The surface covered by the binder lay on a phosphoribulokinase/uridine kinase domain-containing protein from Actinomycetes. It centred on a helix lined with polar and charged side chains, bordered by other helices and by loops. The binder, a 94-residue miniprotein, met this surface with its third and fourth helices.

Target sequence: MTAGDLAGLVPTRADRFLLGIAGPPGAGKSTLAQRLCHELIRLGRSAVVAPMDGYHLRNDVLRARGALARKGEPDTFDADAFVADLRLLRETPVGEPVPWPLFDRAVDEPTEGGVVVRDERVVVVEGNYLLLADAPGWAPVRGLLDECWYLDAPRQVLTERLLDRHTAGGRTPEEARVKVMDSDLRNADLIAATRSRADRVLSATGHGYALD

Starting binder sequence: MSKELRELLISAFEETLAIEELPEDVKANSRALLAELKASEGNEDEEYIKDLLLRAYANFQKGAMIAVEEIGDDEKAFVMWDAMSLIDEWFENN

Predicted structure:
């Protein structure tokens, strides 16, 4: 299936449609989410990405808790704020603004109001833990989404992408290896256990996507 | 492939190469594919065209993922996604 074919699976309606994209770190969720919005816009439909990444706790909070090395794990996010803002997206009429935080990789911190959802009838919510029913704070998320897709990838592919991401972000190769092996891949295993809760399971192919 | 598709893909590679933040492996592969695309004008071998377009698709996909995931600027991915969609149309019709 092409990205255009995937965009065609998103229902058209008058109120906001909240599409989740879950999956492990390094699967390419942000890329898929942004490309779906691009294809929807090419079809004349209003769409925007609302990422989970803007709900990271700030680094000074994580450091004070001794959790900075675990940044990206479920308890290093403000899940309650994320849930509250998902409710706000559902309750706010199309045309009324909903500010949404983004994550700024240059400073490694969230930025408040980095995007404003306003006229968009499709909101693509992407993040690792959208299907994580067992962790404190995350359980309400799935019920606030209209659909949630899971983007899968082989563990070797995740590992390569995560190493590249962390070295591009300024870590030494050894620091990147430690982060990937001690945190990111453990998180990938946790997230893989939630795969069966998705409405659709996707994987990238050499040309497009495969369902299931 | 049509002259029109060839010219659109040439333009897409030229715009991709103007993105300074892309890594050298993506840029080097873009230069090689651009040169091959120009040099192959008149070659109507369908299996060759299919292979060339799949290699172009893979390069655009890698560049677009880097633009979104590492650079953090999805607008830089637009030219590459548009090129990938042109390649998708070719495969639907061939």
């Amino acid at each position: 299936m092409t990205a255009g074919d995937l965009a065609g699976l998103v229902p058209t309606r008058a109120d906001r449609f909240l599409l989740g994209i879950a999956g492990p770190p390094g699967a390419g969720k942000s890329t898929l989410a942004q490309r779906l919005c691009h294809e929807l816009i090419r079809l004349g439909r209003s769409a925007v990405v609302a990422p989970m990444d803007g709900y990271h706790l700030r680094n000074d909070v994580l450091r004070a808790r001794g959790a900075l090395a675990r940044k990206g794990e479920p308890d290093t996010f403000d899940a309650d704020a994320f849930v509250a803002d998902l409710r706000l997206l559902r309750e706010t009429p199309v045309g009324e603004p909903v500010p949404w935080p983004l994550f700024d990789r240059a400073v490694d911190e969230p930025t408040e109001g980095g995007v404003v959802v306003r006229d968009e009838r499709v909101v693509v919510v992407e993040g690792n833990y959208l299907l994580l029913a067992d962790a404190p704070g995350w359980a309400p998320v799935r019920g606030l989404l209209d659909e949630c897709w899971y983007l899968d990838a082989p563990r070797q592919v995740l590992t390569e992408r995560l190493l590249d991401r962390h070295t591009a972000g300024g870590r030494t190769p050894e620091e990147a290896r430690v982060k990937v092996m001690d945190s990111d891949l453990r998180n990938a295993d946790l997230i893989a256990a939630t795969r069966s809760r998705a409405d659709r399971v996707l994987s990238a192919t050499g040309h497009g996507y495969a369902l299931d | 492939m049509s002259k029109e598709l060839r010219e659109l893909l040439i333009s897409a590679f030229e715009e991709t190469l103007a993105i300074e933040e892309l890594p050298e492996d993506v840029k080097a592969n873009s230069r090689a594919l651009l040169a091959e695309l120009k040099a192959s004008e008149g070659n109507e071998d369908e299996e060759y065209i299919k292979d060339l377009l799949l290699r172009a698709y893979a390069n655009f996909q890698k560049g677009a993922m880097i633009a979104v995931e590492e650079i953090g600027d999805d607008e830089k991915a637009f030219v590459m996604w548009d090129a990938m969609s042109l390649i998708d149309e070719w495969f639907e019709n061939n």

Every structure and every verdict on binding came from prediction, not measurement. Each trial mutated the parent sequence, meaning the best binder so far, and was judged against it.

## Trial 1: Asp74

Mutating Asp74 to Pro made the binder's predicted hold on the target far looser. Asp74, early in the fourth helix, had rested against target Gln34, whereas the variant could not be placed reliably on the target. That modest contact did not explain so large a loss.

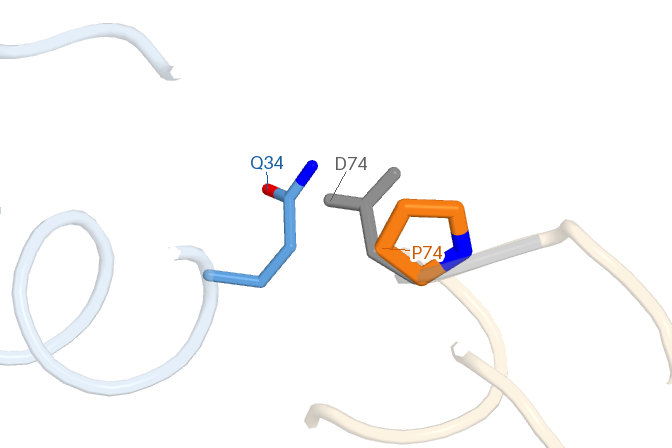
Asp74 to Pro beside target Gln34, overlaid on the parent's pose, with the old side chain gray, the new one orange and the target's residues blue. Each close-up shows one of several predicted models, with close polar atoms joined by dashes; only those that persist from model to model count as bonds in the text.

## Trial 2: Asp82

When Asp82 was changed to Tyr, binding was expected to weaken sharply. The fourth-helix aspartate had formed a hydrogen bond with target His38, and no dependable binding arrangement emerged for the variant. A bulky ring was probably a poor substitute for a short hydrogen-bonding carboxylate.

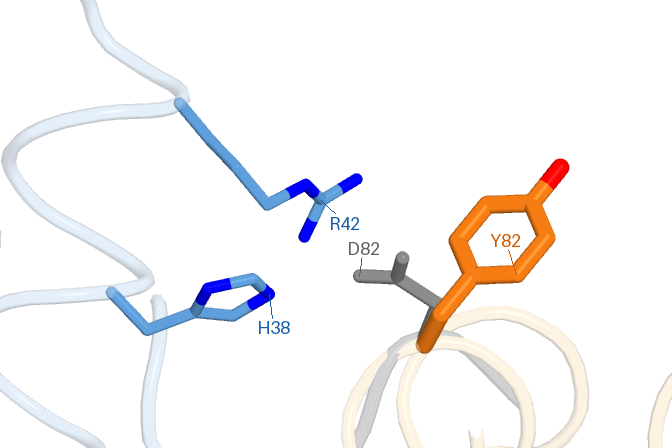
Asp82 to Tyr, overlaid on the parent's pose, with target His38 and Arg42.

## Trial 3: Phe78

Against the parent sequence, Phe78 to Ile was predicted to leave binding about the same. Both side chains leaned on target His38 from the fourth helix, suggesting that this contact did not require an aromatic ring. The parent sequence kept Phe78.

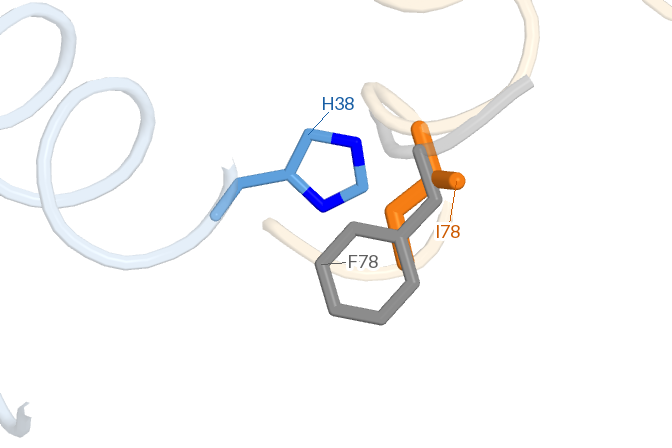
Phe78 to Ile beside target His38.

## Trial 4: Glu69 and Asp74

The mutations were Glu69 to Arg and Asp74 to Gly, and the modelled hold became much looser. From the third helix, Glu69 had hydrogen-bonded to the backbone of target Ser30 and Thr31 and to the Thr31 side chain, and formed a salt bridge with target Arg165. The variant had no convincing placement. Charge reversal could have disrupted that network, but the effect could not be separated from that of replacing Asp74.

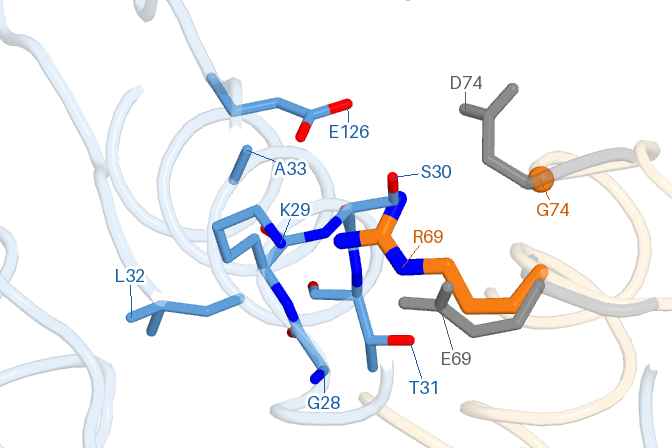
Glu69 to Arg and Asp74 to Gly, overlaid on the parent's pose, with target Gly28 through Ala33 and Glu126.

## Trial 5: Trp81

With Trp81 changed to Ser, the association was predicted to weaken greatly. This fourth-helix indole had spread across target Gln34, Arg35 and His38. Serine still touched Gln34 and hydrogen-bonded to His38, but the binder sat differently, suggesting that the broad ring had helped to fix its position.

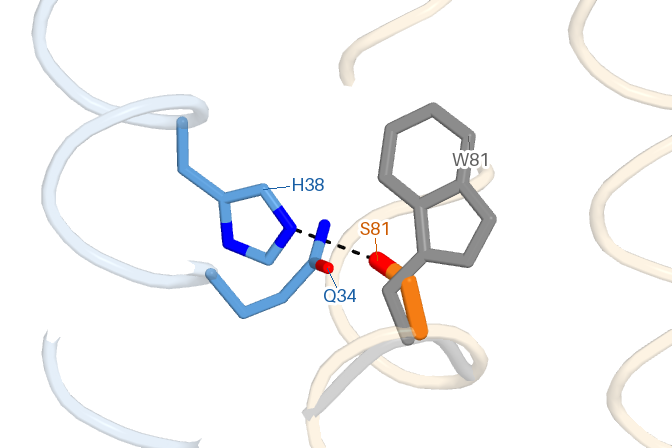
Trp81 to Ser with target Gln34 and His38, the parent binder overlaid on the variant's pose.

## Trial 6: Tyr57 and Phe91

Together, Tyr57 to Phe and Phe91 to Leu were predicted to give a poorer binder. On the third helix, Phe57 stayed against target His207 but lacked the hydroxyl that had bonded to target Arg35. On the fourth, Leu91 lost the contact that phenylalanine had made with His207. Binder Asp88 also lost its bonds to both target residues, so the pair may have unsettled a shared network, though neither mutation could be blamed individually.

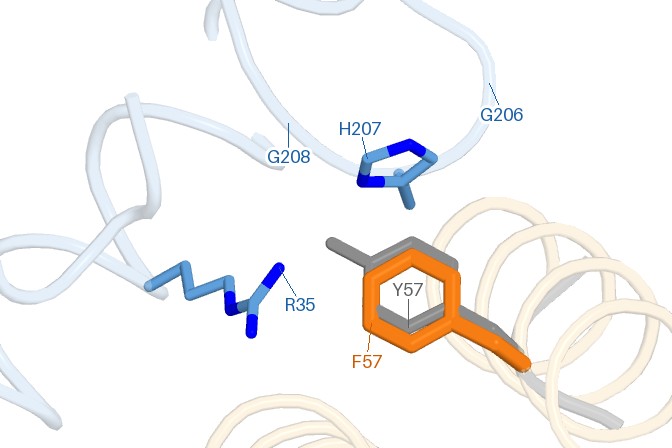
Tyr57 to Phe with target Arg35, Gly206, His207 and Gly208.

## Trial 7: Ser85

The mutation was Ser85 to Asn, and the computed hold tightened. The fourth-helix serine had hydrogen-bonded to target Glu39 and Arg42, whereas asparagine bonded to target Arg35 and Glu39. Meanwhile, binder Asp88 exchanged its salt bridge with Arg35 for a hydrogen bond to the backbone of target Gly208. The longer amide, with separate donor and acceptor groups, plausibly suited the two opposite charges. This variant became the parent sequence.

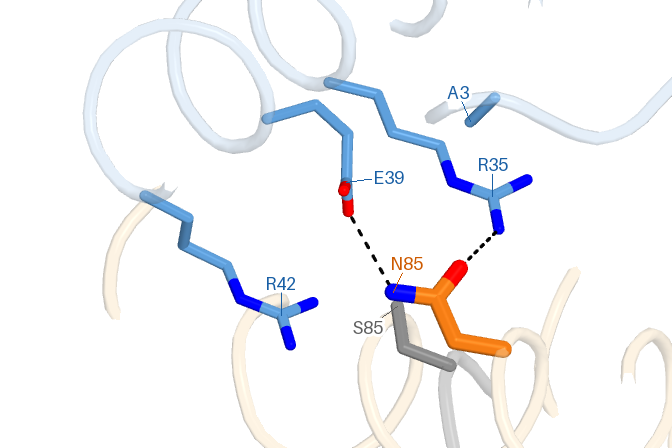
Ser85 to Asn with target Ala3, Arg35, Glu39 and Arg42.

## Trial 8: Asp88

When Asp88 was changed to Gln, binding was expected to weaken severely. The fourth-helix aspartate had touched target Thr2 and hydrogen-bonded to target His207 and the Gly208 backbone. The variant found no trustworthy position, suggesting that this corner favored aspartate's charge, its shorter reach, or both.

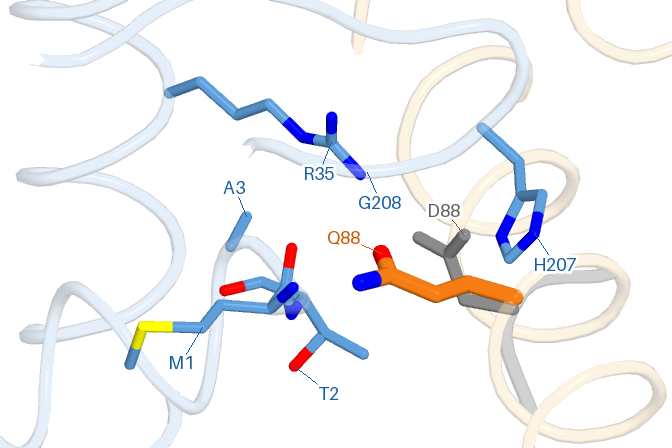
Asp88 to Gln, overlaid on the parent's pose, with target Thr2, Arg35, His207 and Gly208 among its neighbors.

## Trial 9: Met65

Relative to the parent sequence, Met65 to Gln was predicted to make a weaker binder. Methionine had reached from the third helix to target Arg161, while glutamine lay against target Thr31 instead. A flexible nonpolar chain may have been the better match for the arginine's hydrocarbon stem.

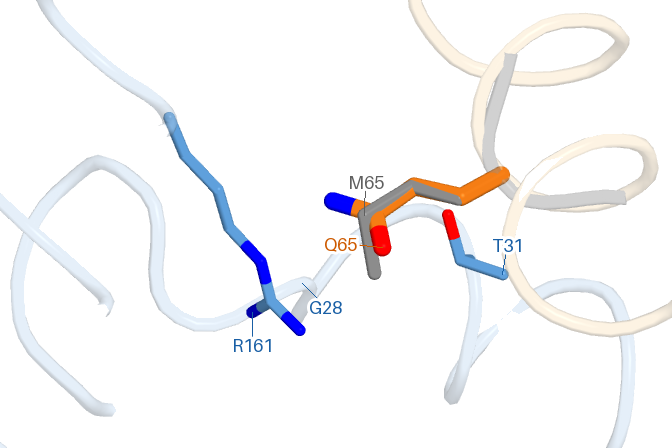
Met65 to Gln with target Gly28, Thr31 and Arg161.

## Trial 10: Tyr57

Mutating Tyr57 to Ile loosened the predicted grip. In the parent sequence, tyrosine had covered target Gly206 and His207 and hydrogen-bonded to the Gly208 backbone, but isoleucine retained only His207. Binder Leu54 also lost touch with His207, and binder Asp88 lost its bond to Gly208. Like phenylalanine earlier, isoleucine had no hydroxyl, a group that seemed to help organize this patch.

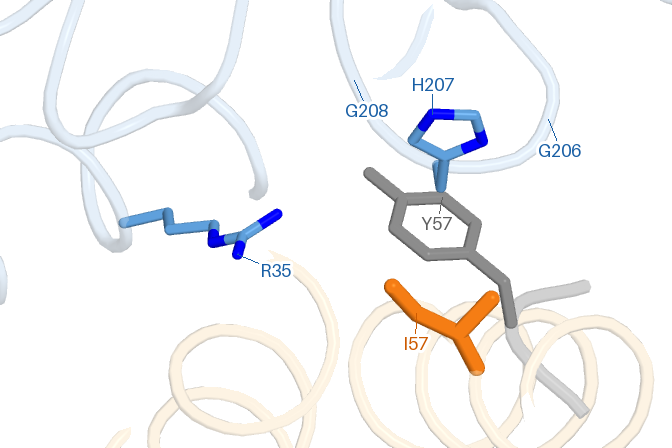
Tyr57 to Ile with target Arg35, Gly206, His207 and Gly208.

## Trial 11: Asp74

With Asp74 changed to Asn, computed binding weakened markedly. Aspartate had lain against target Gln34, and the variant could not be positioned with confidence. The mutation removed a charge while nearly preserving shape, and the contacts left the size of the loss unexplained.

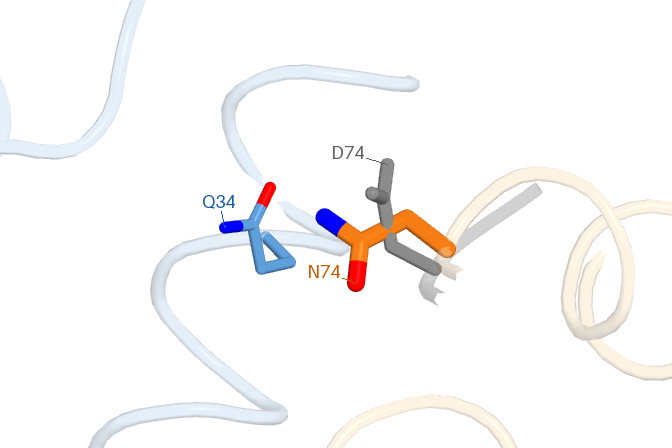
Asp74 to Asn, overlaid on the parent's pose, beside target Gln34.

## Trial 12: Ala64 and Phe78

Against the parent sequence, Ala64 to Leu with Phe78 to Lys was predicted to give a far poorer binder. Ala64, on the third helix, had only grazed target Thr31, whereas leucine pressed against target Thr31 and Arg35. Lys78 still met target His38. Binder Tyr57 and Asp88 regained bonds to Arg35, while Asp88 lost its bond to target Gly208. Crowding by leucine or lysine's positive charge could have been responsible, but neither was tested alone.

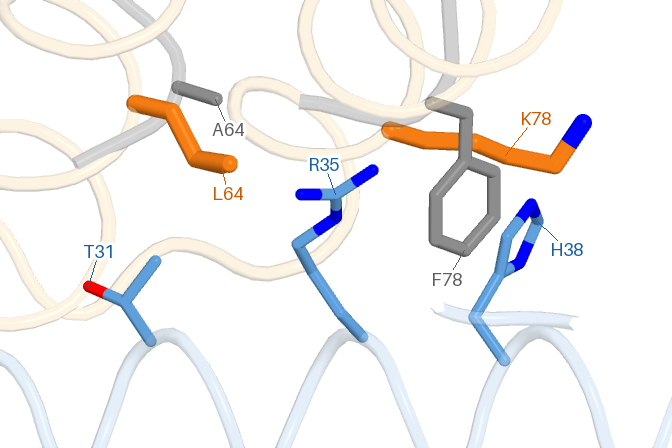
Ala64 to Leu and Phe78 to Lys with target Thr31, Arg35 and His38.

## Trial 13: Leu54

The mutation was Leu54 to Pro, and the modelled hold loosened. Leucine had contacted target Gly206 and His207, while proline reached only His207. Binder Glu69, Met84 and Asp88 also lost contacts with target Arg165, Arg35 and Gly208, respectively. Such scattered losses suggested that proline, which cannot donate a backbone hydrogen bond, had disturbed the seating of the third helix.

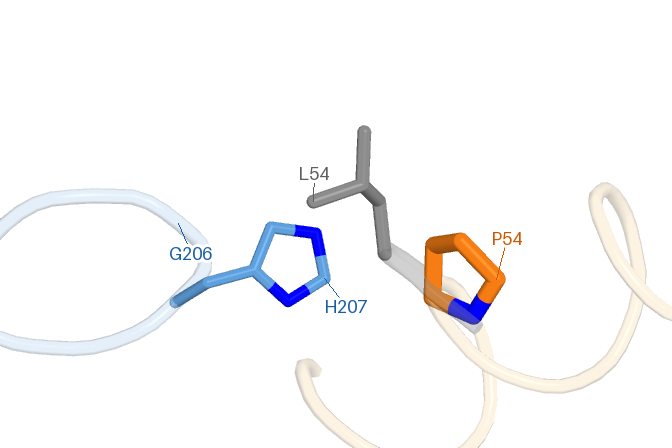
Leu54 to Pro with target Gly206 and His207.

## Trial 14: Val68 and Glu92

When Val68 to Gln and Glu92 to Tyr were applied, binding was expected to weaken drastically. Val68 had nestled against target Ser30, Thr31 and Gln34, and Glu92, late in the fourth helix, had sat near the like charge of target Asp5. No reliable complex emerged. Any relief of repulsion was apparently outweighed, whether by losing the compact valine or by adding a large ring.

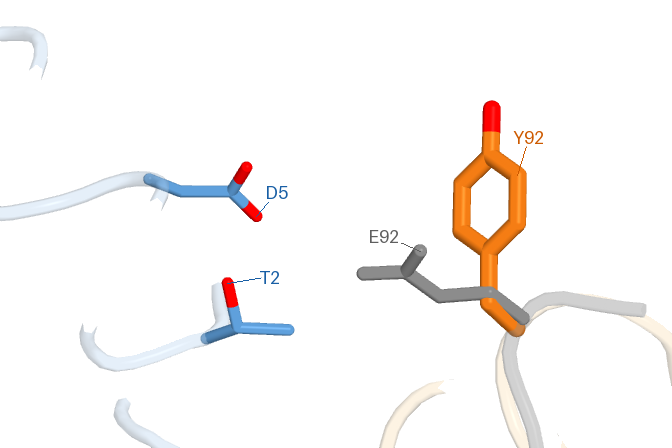
Glu92 to Tyr, overlaid on the parent's pose, with target Thr2 and Asp5.

## Trial 15: Gln61 and Asp74

Compared with the parent sequence, Gln61 to Asp with Asp74 to Pro was predicted to make a better binder. Position 61, on the third helix, made no persistent target contact before or after. Pro74 rested on target Gln34 as aspartate had, and binder Met65 gained a contact with target Thr31. These small differences did not clearly explain the gain. Since Pro74 had fared far worse in the first trial, its effect probably depended on Asp61, Asn85 or both. Both mutations were kept.

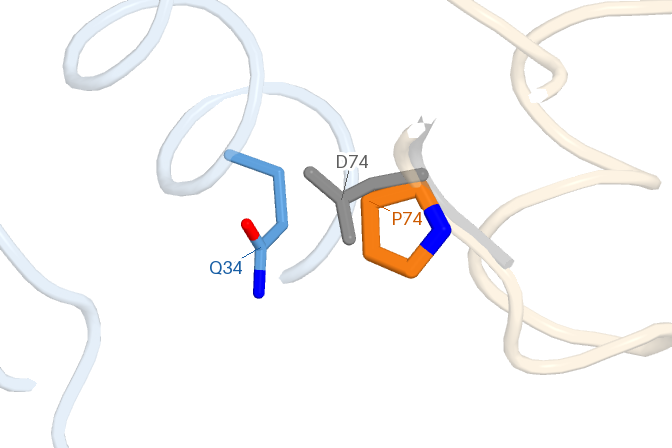
Asp74 to Pro beside target Gln34.

## The resulting interface

The best design combined Ser85 to Asn, Gln61 to Asp and Asp74 to Pro. Its interface was modelled with confidence, and its predicted binding was far better than that of the start.

Final binder sequence: MSKELRELLISAFEETLAIEELPEDVKANSRALLAELKASEGNEDEEYIKDLLLRAYANFDKGAMIAVEEIGDPEKAFVMWDAMNLIDEWFENN

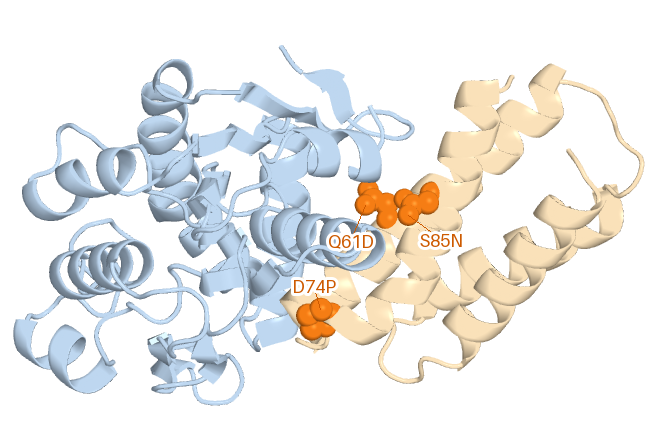
The whole final complex, with the target pale blue, the binder pale orange and side chains that differ from the start as orange spheres.

Along the target's central helix, the predictions favored a broad aromatic side chain at binder position 81, accompanied by the short hydrogen-bonding groups of Asp82 and Asn85. Either Phe or Ile served at position 78. At the loop around target His207, they favored the binder's nonpolar Leu54, the ring and hydroxyl of Tyr57, and the carboxylate of Asp88. Near target Arg161, methionine was preferred to glutamine at binder position 65. The binder's compact Val68, acidic Glu69 and aromatic Phe91 also appeared worth keeping, although each was mutated only as part of a pair.

The predictions disfavored shrinking the binder's Trp81, replacing Asp82 or Asp88 with larger neutral residues, and placing proline at position 54. They also disfavored both lone substitutions of Asp74, accepting proline there only alongside Asp61 and Asn85.